# Antibody Fv design against an actinomycete I36 protein

The target was a peptidase inhibitor family I36 protein from Actinomycetes.

Target sequence (residues unprefixed): MTKKLHAALVTAAAAAALLAAPGASAQAVADGYDRCPADHYCLFSGLDGTGDIVALQDDTPNLAAVGMDDRAKSDWNRTGYWINLWSDADYTGCMAVTSPGGKGNFFSSFRDFFSSVEIDEPNGMSC

Starting Fv (heavy chain H:, light chain L:, each numbered sequentially): VH: EVQLQQSGPELEKPGASVKISCKASGYRFTGYQINWVKQSNGKSLEWIGNIEPLLGVTSYNQKFKGRATLTVDKSSSTAYMQLKSLTSEDSAVYYCARADLSQPFFAYWGQGTTLTVSS VL: DIQMTQSPASLSASVGETVTITCRASKNINNYLAWYQQKQGKSPQLLVYNADNLAEGVPSRFSGSGSGTQFSLKINSLQPEDFGSYYCQHYYDDLYTFGGGTKLEIK

In silico complex, binder last:
């Protein structure tokens, strides 16, 4: 399996202008998490998928380059892969793992903690 | 496959301490929380606390603060719960369970350890 | 602390019936709620996570619903193997609590 090669910063700005109109016809408003595209691993700077979003498809050795270093508090793993989250850049330091499909708030000790991300292979975990 | 294997039944006297183990296999031990749950009289479930083995960070239910101590041995992939100053109300089945980083519900449970505290 | 109030405490129903168990949180827990089934003498097993997602291998006659402070577990077309106890549990923050449980007896 080839790793995906793109990191993308996803902003919610495109949806906001029409969703703020009072008294207009009912509109579905994208929730915090719903900003995460399919087949991406998303990090959010707020709890419950709120705040800034980064949507990743590839290993990201420095989250500072995409504005999420030591800021992520929640995630959604919409990939089919395991995700390794590292405390330091370049896949160093302490590592935690989140499984395919995982969505939610990080344990509080792991909020504002991660600096690099690896998107692992579906069968790449070994102990 | 993920497995949590707990130590066997314990029989203790009031005032004693007990240490129950939970050996993990089939996954990388660090980066996941191990949670401890008490089941009294085969019905009520009480969360005791948790530990994350990588950072050693613990959280406790206030009811058990000061009496329960959660530790890990990373080299053996084993979590421990120590409960001191035992009373007959501590007689229960104790479970360990794993919580994933951002999926913190308990998909994997140990088989349980029965503790009996009697004079 | 977030308190979980689960009802009913016990419930009897016949095979083929539909039952609903409810759980209420003292604070908004979004959808961070799980349901567990425990058969006598066994460890609890995950049925539902994030309020409405079935765990792998759970029959489709089980469904979860709710958000915020009110949640339900529904079991359609009860089967004899559904006998046991059911528990809700929140995991909104690092402090977790269980509901008081519901014992389901099949007539």
């Amino acid at each position: 399996m080839t790793k995906k090669l793109h990191a993308a910063l996803v902003t919610a700005a495109a949806a906001a202008a029409l969703l703020a109109a009072p008294g207009a016809s009912a509109q579905a408003v994208a929730d915090g998490y719903d900003r995460c595209p399919a087949d991406h691993y998303c990090l959010f700077s707020g709890l419950d998928g709120t705040g800034d979003i980064v949507a990743l498809q590839d290993d990201t050795p420095n989250l500072a380059a995409v504005g999420m270093d030591d800021r992520a508090k929640s995630d959604w793993n919409r990939t089919g892969y395991w995700i390794n989250l590292w405390s330091d850049a370049d896949y160093t330091g302490c590592m935690a793992v989140t499984s395919p499909g995982g969505k939610g708030n990080f344990f509080s000790s792991f909020r504002d903690f991660f600096s690099s991300v690896e998107i692992d292979e579906p069968n790449g975990m070994s102990c | 496959e993920v497995q949590l294997q707990q130590s066997g039944p314990e029989l203790e006297k009031p005032g004693a301490s007990v240490k129950i183990s939970c050996k993990a296999s089939g996954y990388r031990f660090t980066g996941y929380q191990i949670n401890w749950v008490k089941q009294s009289n085969g019905k009520s479930l009480e969360w005791i606390g948790n530990i994350e083995p990588l950072l050693g960070v613990t959280s406790y239910n206030q009811k058990f603060k000061g009496r329960a101590t959660l530790t890990v041995d990373k080299s053996s992939s084993t979590a421990y719960m120590q409960l001191k100053s035992l009373t007959s109300e501590d007689s229960a089945v104790y479970y360990c369970a794993r919580a994933d980083l951002s999926q913190p519900f308990f998909a994997y449970w140990g088989q349980g350890t029965t503790l009996t505290v009697s004079s | 602390d977030i308190q979980m109030t689960q009802s009913p405490a016990s419930l009897s129903a016949s095979v083929g019936e539909t039952v609903t168990i409810t759980c209420r949180a003292s604070k908004n827990i979004n959808n961070y709620l799980a349901w567990y089934q425990q058969k006598q003498g066994k460890s609890p097993q995950l049925l539902v996570y994030n309020a409405d997602n079935l765990a792998e291998g759970v029959p489709s006659r089980f469904s979860g619903s709710g958000s915020g402070t009110q949640f339900s577990l529904k079991i359609n077309s009860l089967q004899p193997e559904d006998f046991g106890s059911y528990y809700c549990q929140h995991y909104y923050d690092d402090l977790y609590t269980f509901g008081g449980g519901t014992k389901l007896e099949i007539k």

All structures and binding outcomes here were computed, and none came from an experiment.

## CDR-H3 and the light-chain edge

Trial 1 combined H:L55T, H:A99Y and H:L101H, for a predicted loss against the starting design, the first incumbent. H:L55 in CDR-H2 had rested on F110 and F113. In CDR-H3, H:A99 had touched F107, while H:L101 sat among V97, F106, F107, F110 and F114. The variant could not be placed reliably, perhaps because polar side chains suited these oily surfaces poorly.

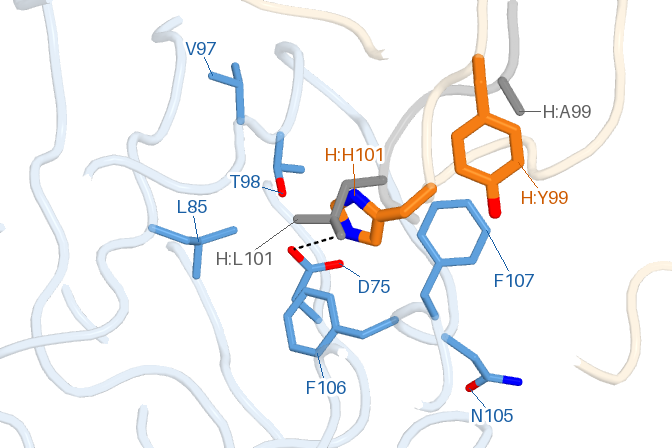
H:L101H and H:A99Y near target V97, F106 and F107, with old side chains gray, new ones orange and target residues blue. These views use one predicted model apiece and draw its polar contacts as dashes; the text goes by what most predictions agree on, which may be fewer bonds.

In trial 2, H:S102G, L:N30K and L:Y96F brought a large predicted loss. H:S102 in CDR-H3 had hydrogen-bonded to D75 and T98, which a glycine, lacking a side chain, could not do in the same way. L:N30 and L:Y96 had only grazed D48 and F107, respectively. With no dependable pose, the missing hydroxyl was only a suspect.

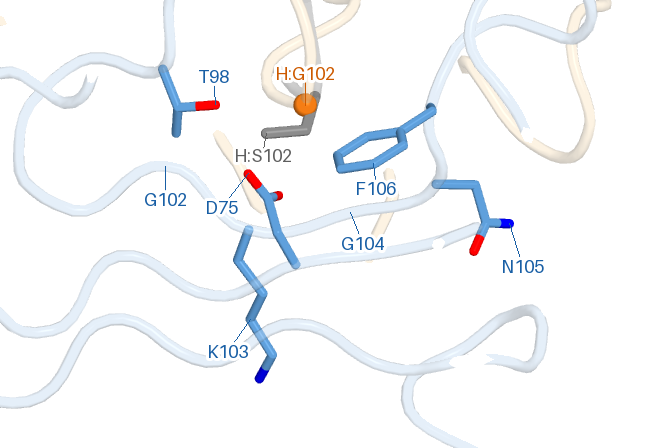
H:S102G beside target D75, T98 and F106.

Trial 3 tried H:G31L, L:Y32Q and L:Y92I, and the predicted loss was again large. L:Y32 in CDR-L1 had hydrogen-bonded to Y33 and D48, with L:Y92 brushing D48 and N105. H:G31 in CDR-H1 had lain close to M95 and A96, where leucine may have lacked room. The binding geometry remained uncertain.

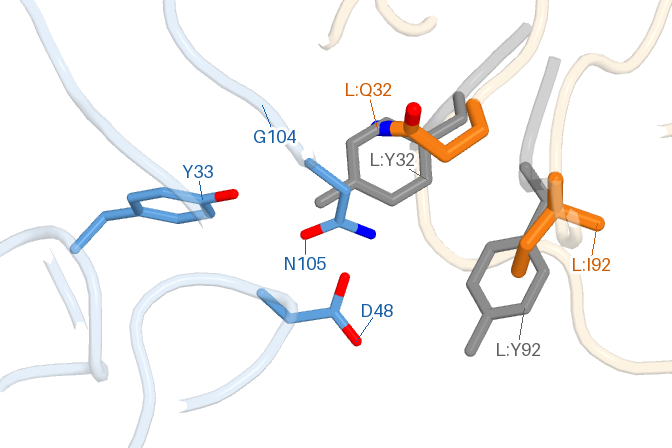
L:Y32Q and L:Y92I, laid onto the earlier design's pose, near target Y33, D48 and N105.

Trial 4 made H:R28W, H:S102N and L:N30K, yielding a predicted gain. In CDR-H1, tryptophan traded arginine's hydrogen bond to the M95 backbone for packing along P122, N123 and G124. H:N102 kept the bond to D75 and packed against D75 and T98, while L:K30 in CDR-L1 formed a salt bridge with D48. That charge pairing plausibly helped, although L:N30K had also featured in trial 2. All three swaps entered the incumbent.

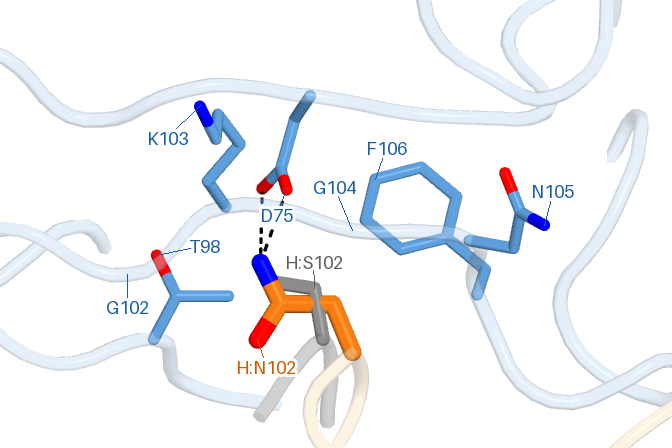
H:S102N among target D75, T98, G104 and F106.

## The heavy-chain rim and CDR-L3

With H:W28L, H:Q33Y and H:L55N, trial 5 produced a large predicted loss. H:L28 shifted toward M125 and S126, and H:Y33 in CDR-H1 added packing on F110 and a hydrogen bond to S109. H:N55, however, lost hold of F110 and F113, suggesting that a small amide was a poor partner for those rings.

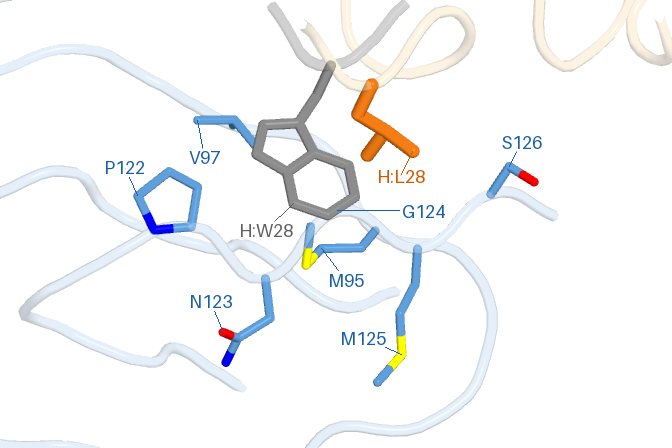
H:W28L along target P122 to S126.

A large predicted loss also followed H:T30N, H:L55T and H:D100L in trial 6. The shorter H:T55 retained F110 but no longer reached F113, a possible cost. H:N30 in CDR-H1 merely skimmed M95, and H:L100 in CDR-H3 stayed as loosely engaged with S99 and F107 as the aspartate had been.

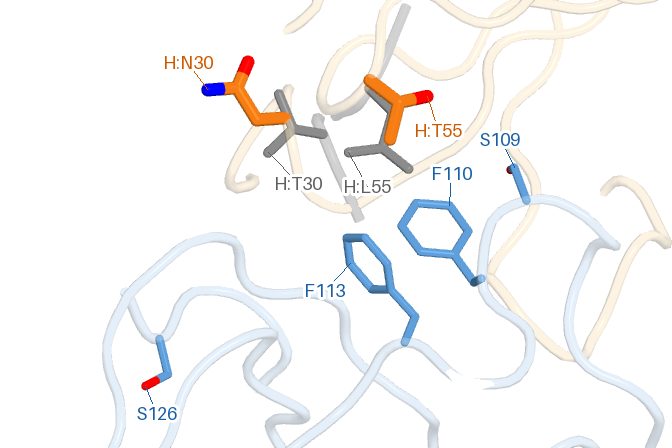
H:L55T and H:T30N with target S109, F110, F113 and S126.

Trial 7 introduced H:Y32L, H:D100V and L:D94Y, at a large predicted loss. H:L32 in CDR-H1 gave up the tyrosine's packing on V97, and H:V100 only grazed F107. In CDR-L3, L:Y94 lay against N105 and forfeited the aspartate's salt bridge to R111. The pose also shifted, pulling H:L55 off F113, so the cost may have been spread widely.

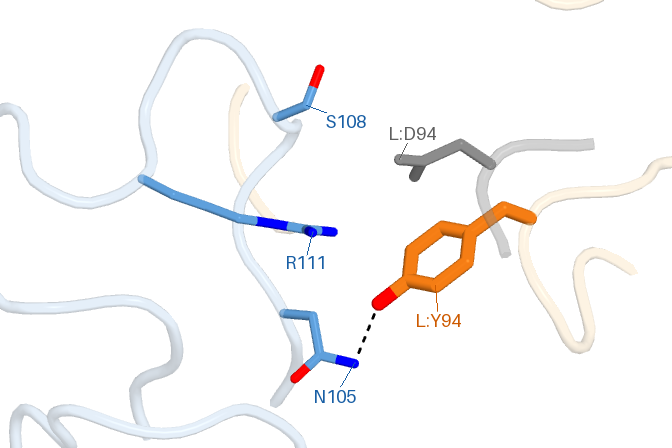
L:D94Y near target N105, S108 and R111.

Trial 8 carried H:Q33E, H:L55F and L:D94E and came out as a large predicted loss. H:E33 still met F107, but now set a charge against a nonpolar ring. H:F55 held F113 and released F110, whereas leucine had spanned both. L:E94 preserved the salt bridge to R111, so that pairing alone was evidently insufficient.

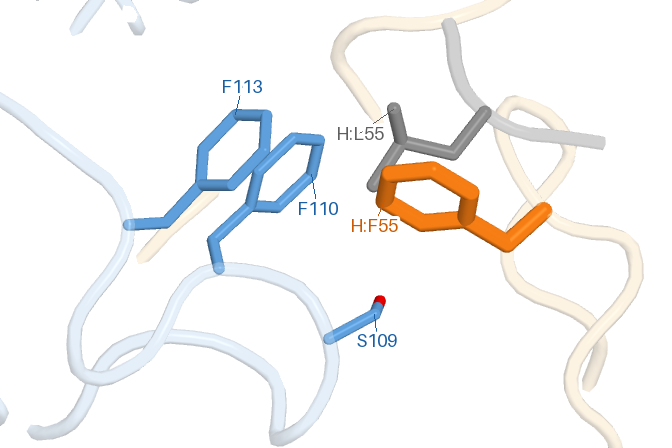
H:L55F beside target S109, F110 and F113.

## The hydrophobic pocket and its borders

Trial 9 changed CDR-H3 with H:L101T, H:N102S and H:P104A, giving a large predicted loss. H:T101 gained a hydrogen bond to the V97 backbone but lost packing on T98, F106 and F114, probably leaving the pocket underfilled. H:S102 kept its bond to D75 with less packing around it, and H:A104 lost the proline's faint touch on F107.

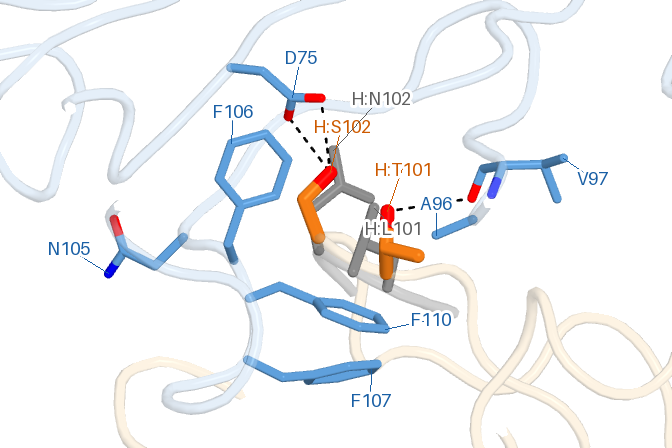
H:L101T and H:N102S near target D75, V97, F106 and F110.

For H:G31N, H:Q33Y and L:D94L in trial 10, the result was a large predicted loss. H:G31 had lain beside A96 and V97, H:Q33 against F107, and L:D94 opposite R111. Crowding in CDR-H1 and removal of the acid were both possible causes, but no trustworthy pose emerged to test either.

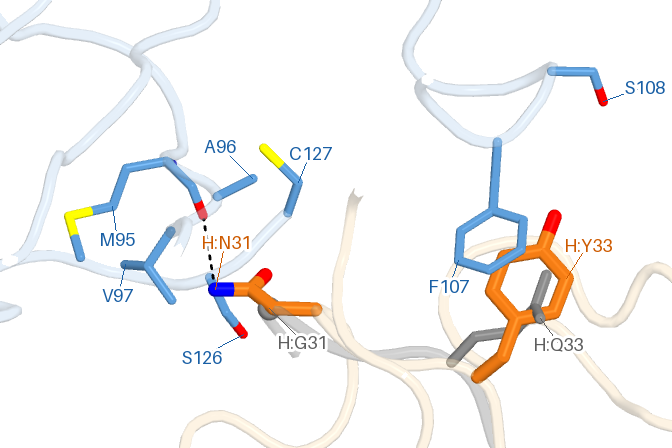
H:G31N and H:Q33Y near target A96, V97 and F107.

Trial 11, comprising H:G31A, H:V57T and L:Y32R, registered a predicted loss. H:A31 touched M125 instead of skirting A96 and V97, and H:T57 in CDR-H2 loosened the valine's contact with S109. L:R32 formed a salt bridge with D48 but surrendered the tyrosine's packing there and its hydrogen bond to N105. With L:K30 already nearby, another positive charge may have offered little.

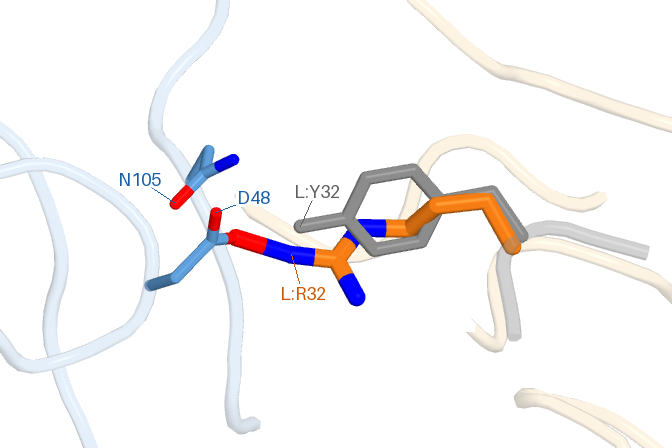
L:Y32R facing target D48 and N105.

H:W28F, H:L101F and H:N102H together led to a large predicted loss in trial 12. H:F28 slid from P122 and N123 toward M125. H:F101 kept the leucine's partners and also reached L85, V97 and F107, while H:H102 hydrogen-bonded to both D75 and T98. Such extensive contacts did not explain the outcome.

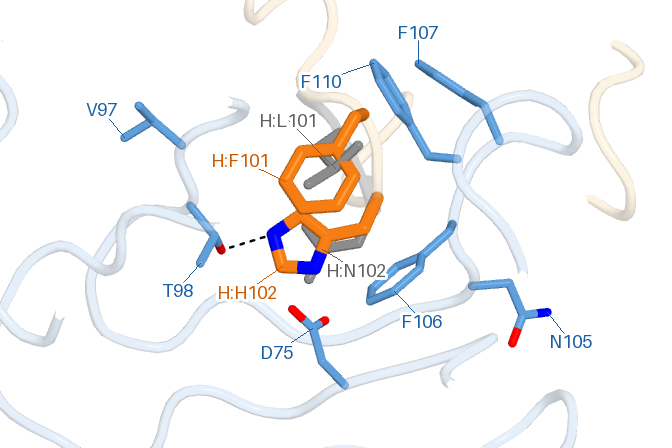
H:L101F and H:N102H with target D75, T98, F106 and F110.

Trial 13 tested H:W28I, H:L54Y and L:D94S and returned a predicted loss. H:I28 left the P122 stretch for S126, and L:S94 lost the link to R111. In CDR-H2, H:Y54 kept C94 and F110 but exchanged C127 for F113. Its neighbour H:L55 lost F113, as though displaced by the larger ring.

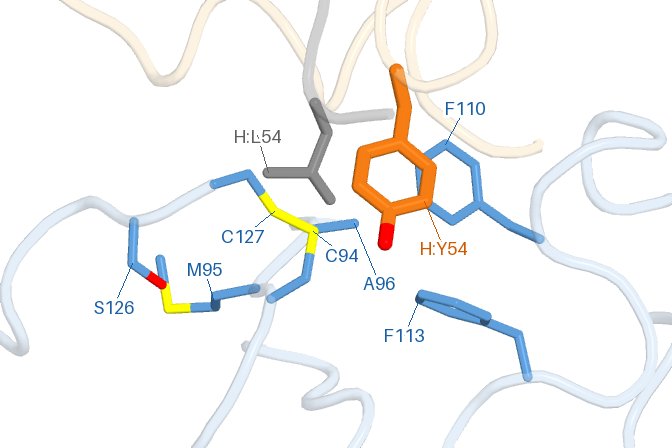
H:L54Y among target C94, F110, F113 and C127.

Trial 14 brought together H:L54V, H:D100E and H:L101F, for a predicted gain. H:V54 kept C94 and C127 while easing off F110. The longer H:E100 hydrogen-bonded to the side chain and backbone of S99, which aspartate had scarcely reached. H:F101 extended to L85 and V97, and H:N102 gained a bond to T98. Fuller packing and better polar reach probably contributed, though trial 12 showed that H:F101 did not guarantee a gain. This variant became the incumbent.

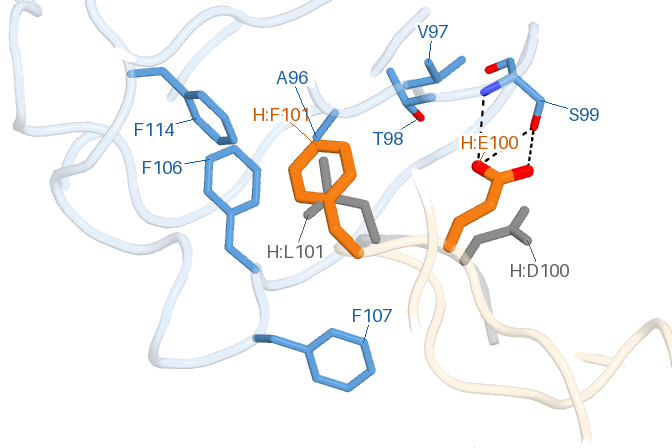
H:L101F and H:D100E near target V97, S99, F106 and F114.

## The nonpolar face and the pocket

In trial 15, H:Y32F, H:E52P and H:S59I gave a predicted gain. Without the hydroxyl, H:F32 settled against W82 and V97, previously only brushed. In CDR-H2, H:P52 kept the contact with F110 while removing a charge beside it, and H:I59 reached F107 where serine had made no lasting contact. Each swap plausibly matched a nonpolar surface better, and all were carried forward.

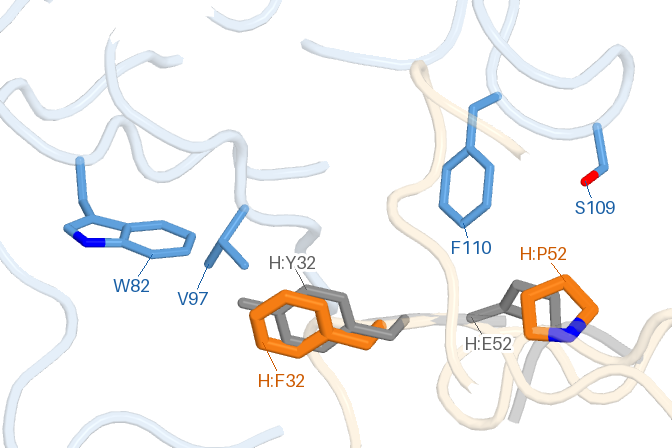
H:E52P and H:Y32F with target W82, V97 and F110.

Trial 16 applied H:V54T, H:F101K and L:N50L, and a large predicted loss resulted. H:T54 left C94, F110 and C127 to bond with the S126 backbone, while L:L50 in CDR-L2 pressed more firmly on K103. H:K101 retained much of the pocket packing and added a salt bridge to D75 and hydrogen bonds to T98 and the V97 backbone. Burying its charge may have cost more than those bonds repaid. H:G31 also lost its backbone bond to V97, and H:Q33 and H:P52 came off F110.

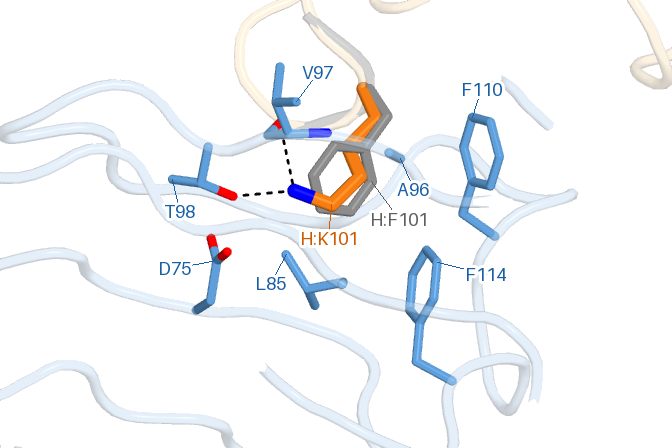
H:F101K among target D75, L85, T98 and F114.

## What the target wants

The best design came from trial 15, with a confidently modelled interface and a large predicted gain over the start.

Final sequence: VH: EVQLQQSGPELEKPGASVKISCKASGYWFTGFQINWVKQSNGKSLEWIGNIPPVLGVTIYNQKFKGRATLTVDKSSSTAYMQLKSLTSEDSAVYYCARAEFNQPFFAYWGQGTTLTVSS VL: DIQMTQSPASLSASVGETVTITCRASKNIKNYLAWYQQKQGKSPQLLVYNADNLAEGVPSRFSGSGSGTQFSLKINSLQPEDFGSYYCQHYYDDLYTFGGGTKLEIK

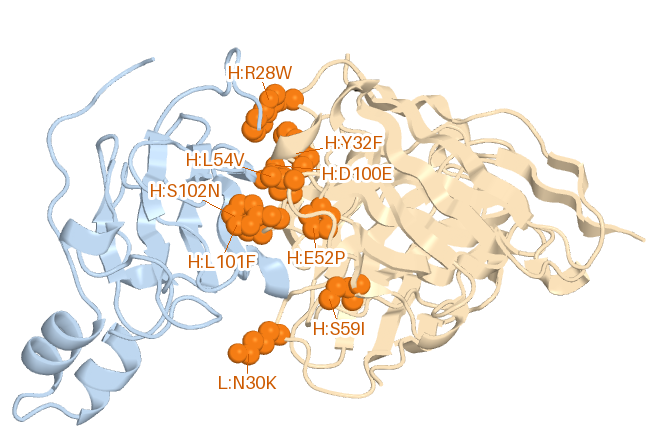
The whole final complex, with the target pale blue, the binder pale orange and side chains that differ from the start as orange spheres.

Because swaps always came in groups, individual preferences remained inferences. The predictions favored a large hydrophobe, especially phenylalanine, at H:101 in the pocket lined by L85, A96, V97, F106, F110 and F114. Around it they favored nonpolar side chains: H:F32 on W82 and V97, H:P52 on F110, H:V54 on C94 and C127, H:L55 across F110 and F113, and H:I59 on F107. H:G31 lay close enough for a backbone bond to V97, and H:Q33 rested on F110.

At the polar borders, the favored partners were H:E100 for S99, H:N102 for D75 and T98, L:K30 for D48, L:Y32 for D48 and N105, and L:D94 for S108 or R111. H:W28 was retained, although it made no clear contact in the final model.

The predictions argued against polar or charged residues at H:101, any side chain at H:31, and the replacements tried for H:Q33, H:L55, L:Y32 and L:D94. Extra contacts alone did not ensure a predicted gain.